Engineer: The target is an HTH marR-type domain-containing protein.

Target sequence: MDAQPRWLDPEQKAAWDSFIRMQETLIGRLSRRVHIDSGMSAADYTVLVSLTERGNGRMRFLDLAKLVEWEKSRMSHQVTRMAKRGLVAREECPDDGRGAFVVATPAGYKAIEEAAPQHVEHVRRLFIDALTPNQLNTLGRLSQRILDHMEKQPD

Starting minibinder: KKVLVGKKYNLSDELKSEIYSKIYSKSHDLREEIKEVIEESEDLEFDSLEEMISYLSKKMDEAESAKNYDKAEIAENIMVILFQILEKE

A model of the two together, with the target as the first chain:
């Protein structure tokens, strides 16, 4: 079968390129700020915020890896690095078929509580304040629509 | 699962090209840090991708301790690429 790709037209490409450049620039600047302000990597921050906001300080390892969309080997490496620094701990559970937990320690809670205010100020400065409330609401709806679409697509 | 017994891993020209392409697009203004991390690693051989990742993790720790967060970010971005390769193997 002799199929050609459905190339993006110029308007589609311009929108796509702008989105990619915006996302990469934003994430890079936020990552640098969290490192400078708190000494945590963006990966440290992501794990701690996921545990504290989504998992009540405690989440199954595989659920955590799936939530942040990381490979299991990457999450294992990250948890080991953070455990050496006292930010999280692995918690073994009686066998219930789902495996071990990752738990934010008191030091991990303190680290995220100290880092989050500065991080939020940068998120506002670099992203939120550029948009009207209506534009931000629209962005949220469009983002959710795309997430729902990707969930229906094959890998 | 692929069999990798006895294989050596290094920063081959193909791997360097993939790293530069992906990292350059994300960290355009960090060229000196990219070059430094690659030059420190390019003469080394590893018995597995996991050993290469462990080496880069140590480099990341050293860079963070020195508050060289740009170098630490580059080392981490290389590890992310290696984790993606490892997952596919």

Analyst: All structures and effects here are computed rather than measured, with each outcome resting on a model's rating of the predicted interface.

Engineer: Does S25K/D70W/V80Q move predicted binding up, down or not at all?

Analyst: Down. In the binder's fourth helix, W70 still lies against target R32 but cannot form the salt bridge D70 makes, a plausible cost. Q80 touches target R74 as valine does, and K25, in the first helix, loses a faint contact with target E24.

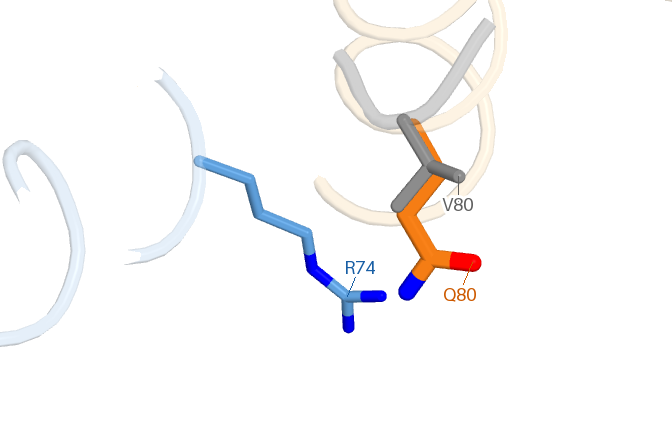
V80Q beside target R74, with the old side chain gray, the new one orange and target residues blue. Only one of the repeated predictions is pictured each time, with dashes for its possible hydrogen bonds; the description keeps to bonds found in a majority of the models.

Engineer: Is F83H/L86T predicted to be better, worse or tied?

Analyst: Worse. Binder F83, on the fourth helix, rests against target S73, R74 and H77. Histidine keeps those contacts and adds hydrogen bonds, while T86 remains peripheral. However, binder M60 leaves target R81 and binder M79 leaves target H77, so the new bonds may not repay the lost packing.

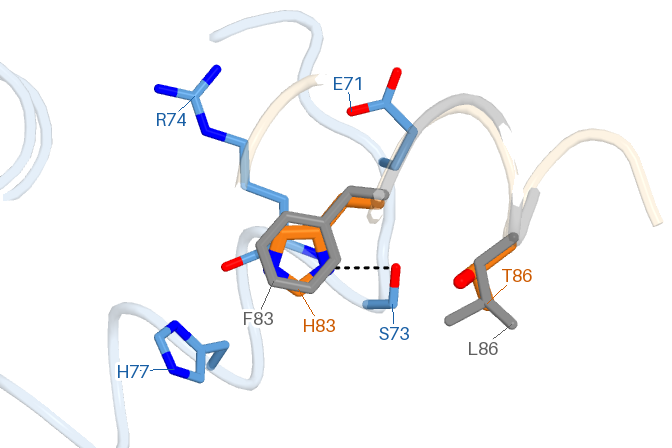
F83H/L86T near target E71, S73, R74 and H77.

Engineer: Would I19S/M52F/M79I be expected to bind less well than the parent sequence?

Analyst: Yes, far less well, and the model cannot place it reliably. Of the replaced residues, only M79 touches the target steadily, at H77. Changing I19 and M52, in the first and third helices, might instead disturb the binder's fold.

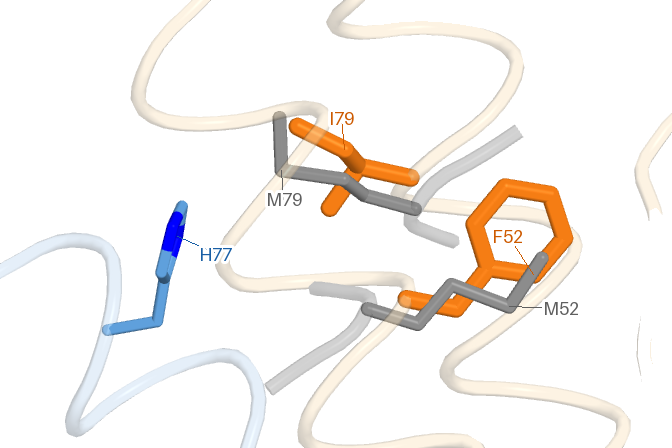
M79I and M52F, with target H77.

Engineer: Does I53N/Y69H/V80Y improve predicted recognition?

Analyst: No, it worsens sharply, with no dependable binding mode. Y69, on the fourth helix, normally covers target H35 and I36, and histidine offers less hydrophobic surface. Y80 may crowd target R74, while N53 puts a polar group where isoleucine grazes target H77.

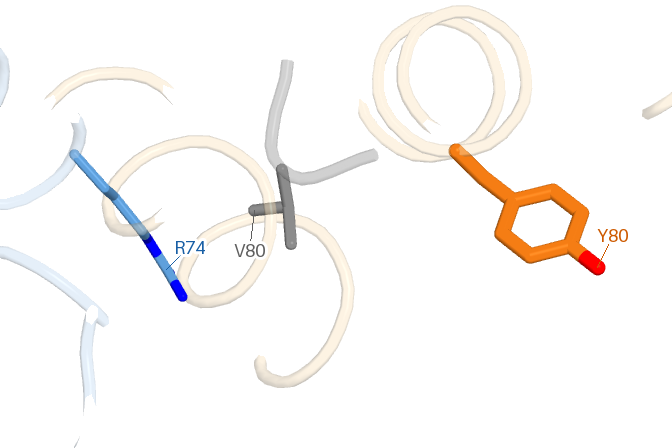
V80Y overlaid on the parent's pose, beside target R74.

Engineer: Which way does E64V/Q84E move predicted binding?

Analyst: Far down, leaving the placement uncertain. E64, on the third helix, hydrogen-bonds to target H35 and forms a salt bridge with target R81. Valine can do neither. E84 also puts an acid near target E71, so either substitution could be responsible.

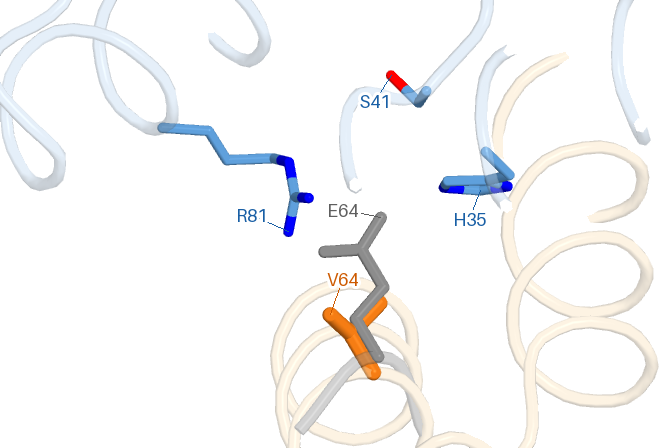
E64V overlaid on the parent's pose, with target H35, S41 and R81.

Engineer: How does the model rate S27F/L44K/V80A?

Analyst: Better, so it becomes the parent sequence. In a binder loop, F27 lies against target R32, where serine has no steady contact; aromatic rings often pair well with arginine. Binder D29 gains a salt bridge to that arginine, and binder E73 engages target S31 and H35. A80 only brushes target R74, and K44 stays off the interface. The loop contacts may explain the gain, though no substitution is isolated.

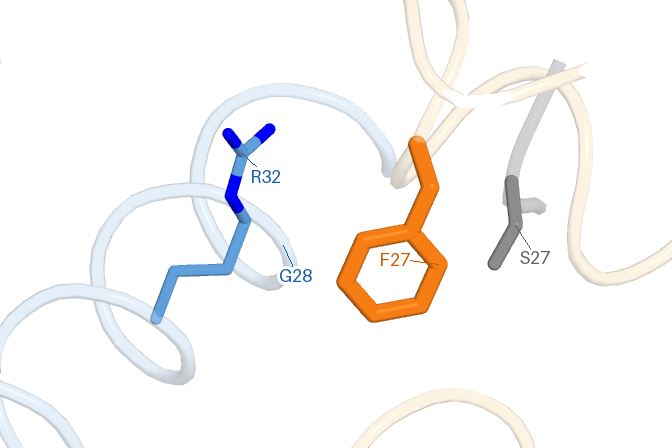
S27F beside target G28 and R32.

Engineer: Should we expect D29E/E76Q/A80Q to bind less well?

Analyst: Yes, the prediction is weaker. E29 preserves the bridge to target R32, and Q80 restores contact with target R74. But the fourth helix loses E76's hydrogen bond to target S41, perhaps because an amide is a weaker acceptor than a carboxylate.

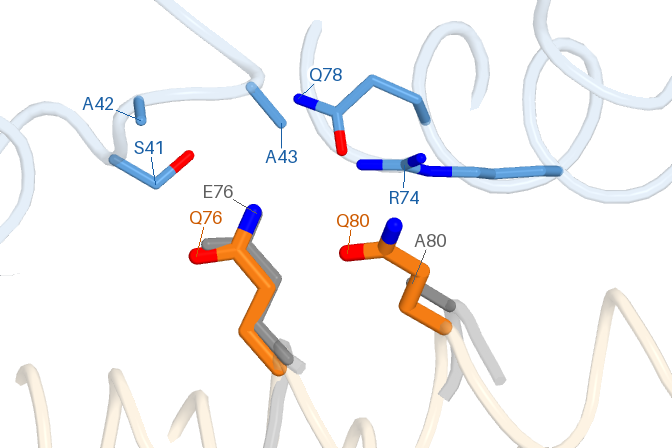
E76Q/A80Q with target S41, A42, A43, R74 and Q78.

Engineer: Is modelled recognition improved by S25L/E64Y/A80W?

Analyst: No, it is much worse, and no convincing complex emerges. Leucine cannot keep S25's hydrogen bond to target E24, tyrosine lacks E64's charge for target R81, and tryptophan may be too large beside target R74.

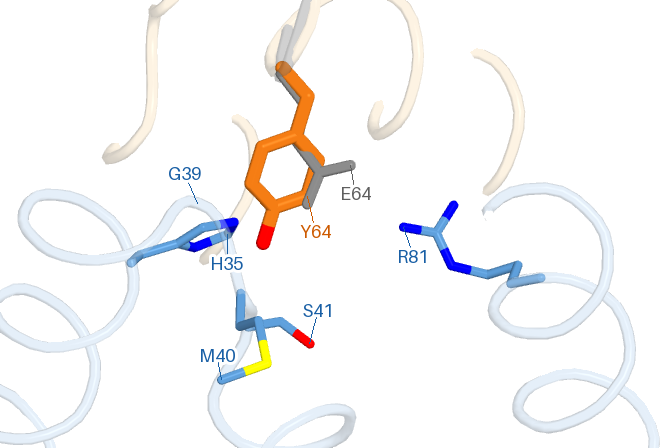
E64Y overlaid on the parent's pose, with target H35, G39, M40, S41 and R81.

Engineer: Up, down or flat for I53F/A72G/E73Q?

Analyst: Predicted binding falls steeply, with no trustworthy placement. Q73 alters the residue bonding to target S31 and H35, though glutamine can also hydrogen-bond. I53 and A72 hardly reach the target, so a bulkier third helix or a glycine loosening the fourth could act through the fold.

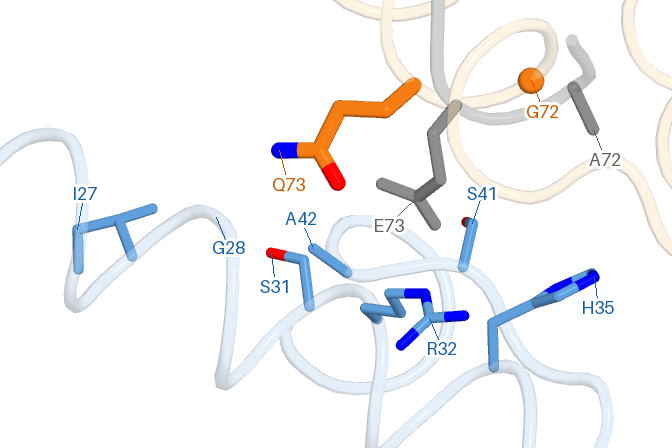
E73Q and A72G with target I27, G28, S31, R32, H35, S41 and A42.

Engineer: Better, worse or tied for F27Q/M60W?

Analyst: Far worse in the prediction. Q27 gives up the ring's contact with target R32. On the third helix, W60 still touches target R81, but binder E73 loses its hold on target H35 and binder E64 no longer packs against it. The indole may be too bulky here.

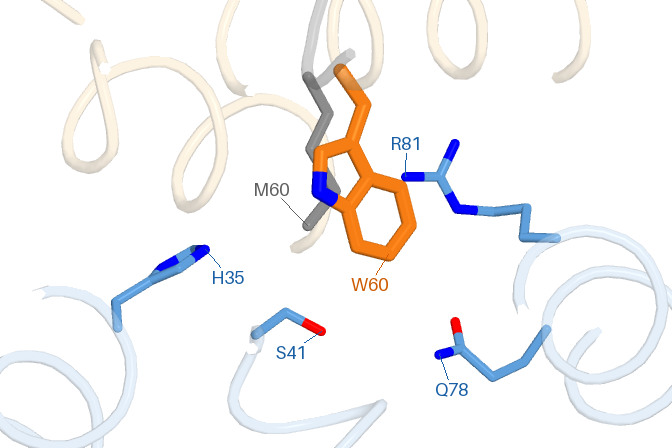
M60W with target H35, S41, Q78 and R81.

Engineer: Would the F83L/E87Q mutant bind less well?

Analyst: Yes, far less well by prediction, and its position is unresolved. Leucine may not replace the flat ring lying across target S73, R74 and H77. Q87 also changes the residue touching target E71, so the cause is not isolated.

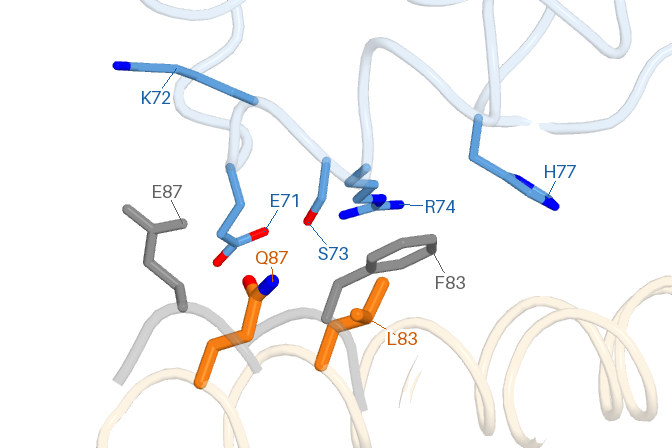
F83L/E87Q overlaid on the parent's pose, with target E71, K72, S73, R74 and H77.

Engineer: Does D61Y/E64Q/E87V help predicted recognition?

Analyst: No, it worsens greatly, and the binder docks differently. Y61 and V87 have no steady contacts, and Q64 merely skims target R74. The salt bridges from D61 and E64 to target R81 are gone, suggesting that they help set the orientation.

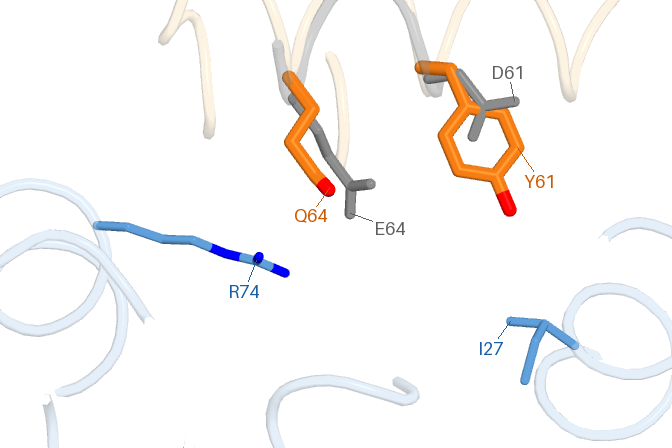
E64Q and D61Y, with the old binder overlaid on the new pose, and target I27 and R74.

Engineer: Where does S25H/E73V take predicted binding?

Analyst: Up, and this mutant is the new parent sequence. V73 trades hydrogen bonds to target S31 and H35 for nonpolar contact with target R32 and H35. H25 gives up serine's bond to target E24, while binder E76 gains one to the backbone of target A43. A compact side chain at 73 may let the helix settle more favorably.

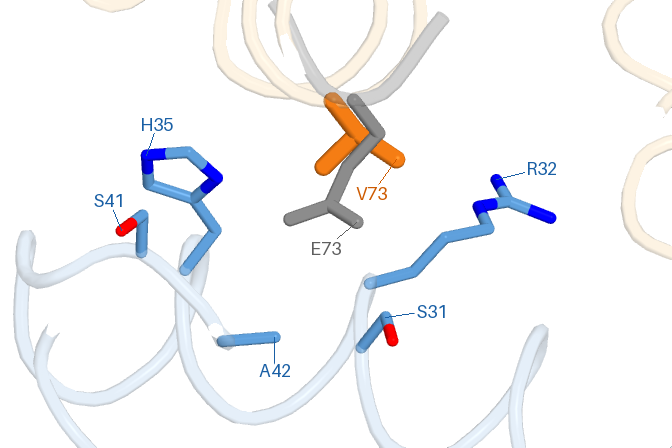
E73V with target S31, R32, H35, S41 and A42.

Engineer: What is the model's verdict on Y69R/V73I?

Analyst: Worse. I73 keeps valine's contacts. R69 stays against target H35, but swaps tyrosine's packing with target I36 and G39 for a hydrogen bond to the I36 backbone. Binder E64 and E76 lose their bonds to target H35 and A43, respectively, which may outweigh the new one.

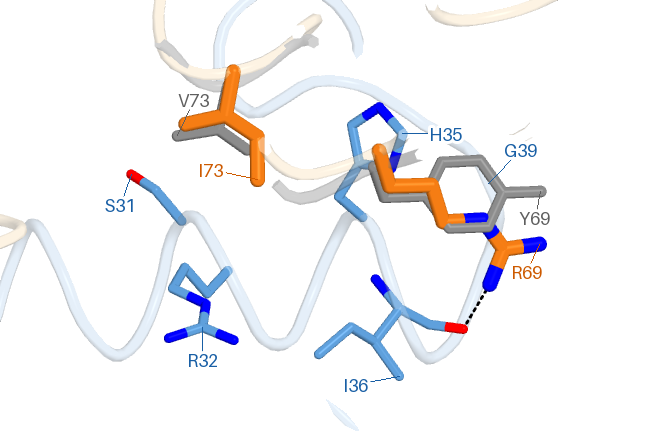
Y69R/V73I with target S31, R32, H35, I36 and G39.

Engineer: Is H25A/M52Q/M60Q expected to bind less well?

Analyst: No, it is predicted to bind better and becomes the parent sequence. A25 sits against target E24, which histidine only grazes. Q60 keeps methionine's contact with target R81, and its slim, polar side chain may suit that charged neighborhood. Q52 stays off the interface. Binder E76 gains packing with target A43, but V73 loses its contacts, so the explanation is incomplete.

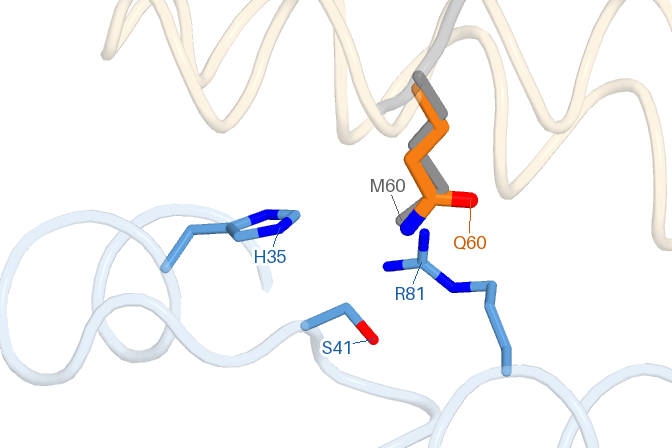
M60Q with target H35, S41 and R81.

Engineer: Does D70E/E76Q/Q84E enhance modelled recognition?

Analyst: No, it worsens. E70 keeps the bridge to target R32. Q76 retains the bond to target S41 this time, but loses both the backbone bond and the packing at target A43. E84 sits close to target E71, where like charges probably repel.

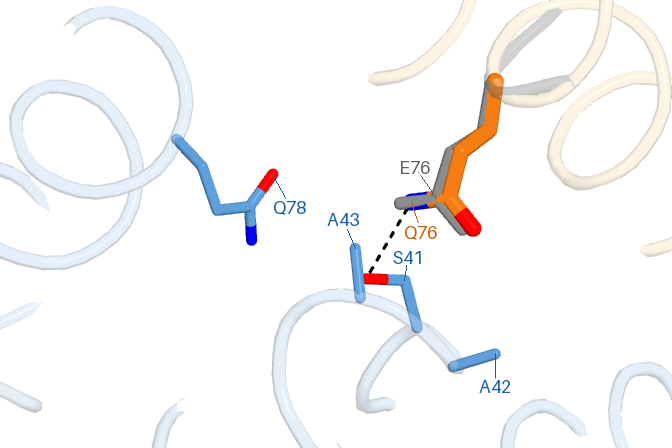
E76Q with target S41, A42, A43 and Q78.

Engineer: Does predicted binding rise, fall or hold with Q60W/E64Q/F83I?

Analyst: It falls a long way. W60 spreads across target H35, M40, S41 and R85, and I83 keeps phenylalanine's partners. Yet Q64 cannot form the salt bridge to target R81, binder D61 loses its own, and binder F27 leaves target R32. The added contacts apparently do not replace these.

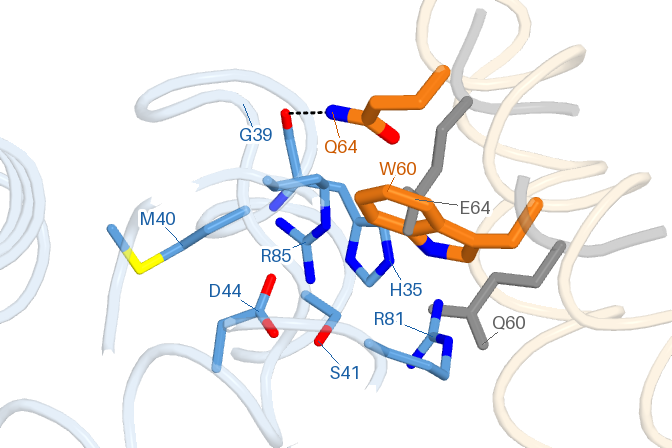
Q60W/E64Q with target H35, G39, M40, S41, D44, R81 and R85.

Engineer: And how does E64R/Y69F compare?

Analyst: It is predicted to be worse. F69 keeps tyrosine's contacts with target H35 and I36. R64 loses the bond to target H35 and places positive charge near target R81 and R85, making charge reversal the likelier cause.

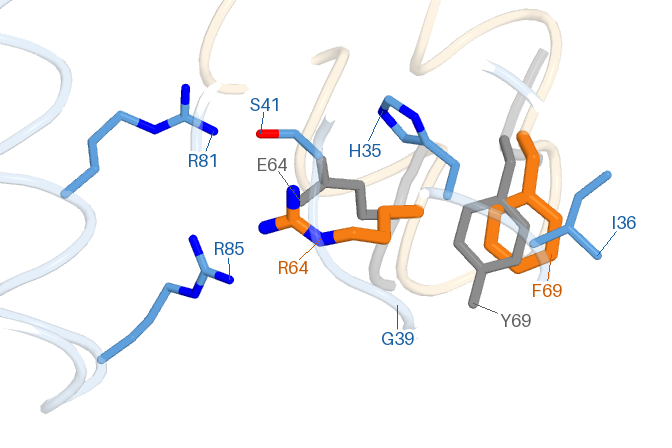
E64R/Y69F with target H35, I36, G39, S41, R81 and R85.

Engineer: Which design comes out best overall?

Analyst: The one carrying S25A/S27F/L44K/M52Q/M60Q/E73V/V80A. It ranks far above the start, with a confidently predicted interface.

Final sequence: KKVLVGKKYNLSDELKSEIYSKIYAKFHDLREEIKEVIEESEDKEFDSLEEQISYLSKKQDEAESAKNYDKAVIAENIMAILFQILEKE

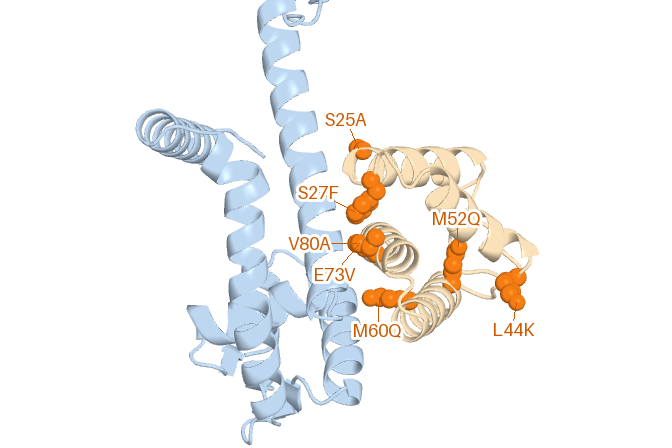
The final complex, with the target pale blue, the binder pale orange and side chains differing from the start as orange spheres.

Engineer: What does this target want from a binder?

Analyst: The predictions favor acids facing its arginines: binder D61 and E64 at target R81, and binder D29 and D70 at target R32. Binder E76 suits target S41 and the A43 backbone. They also favor aromatic rings, with binder F27 against target R32, Y69 over target H35 and I36, and F83 across target S73, R74 and H77, where binder S57 and M79 add support.

Small side chains at binder 25, 73 and 80, and glutamine at 60, accompany the gains. Since substitutions always come in groups, each preference is an inference. The predictions argue against replacing binder E64, E76 or F83, putting bulky rings at 60 or 80, and adding an acid at 84 beside target E71.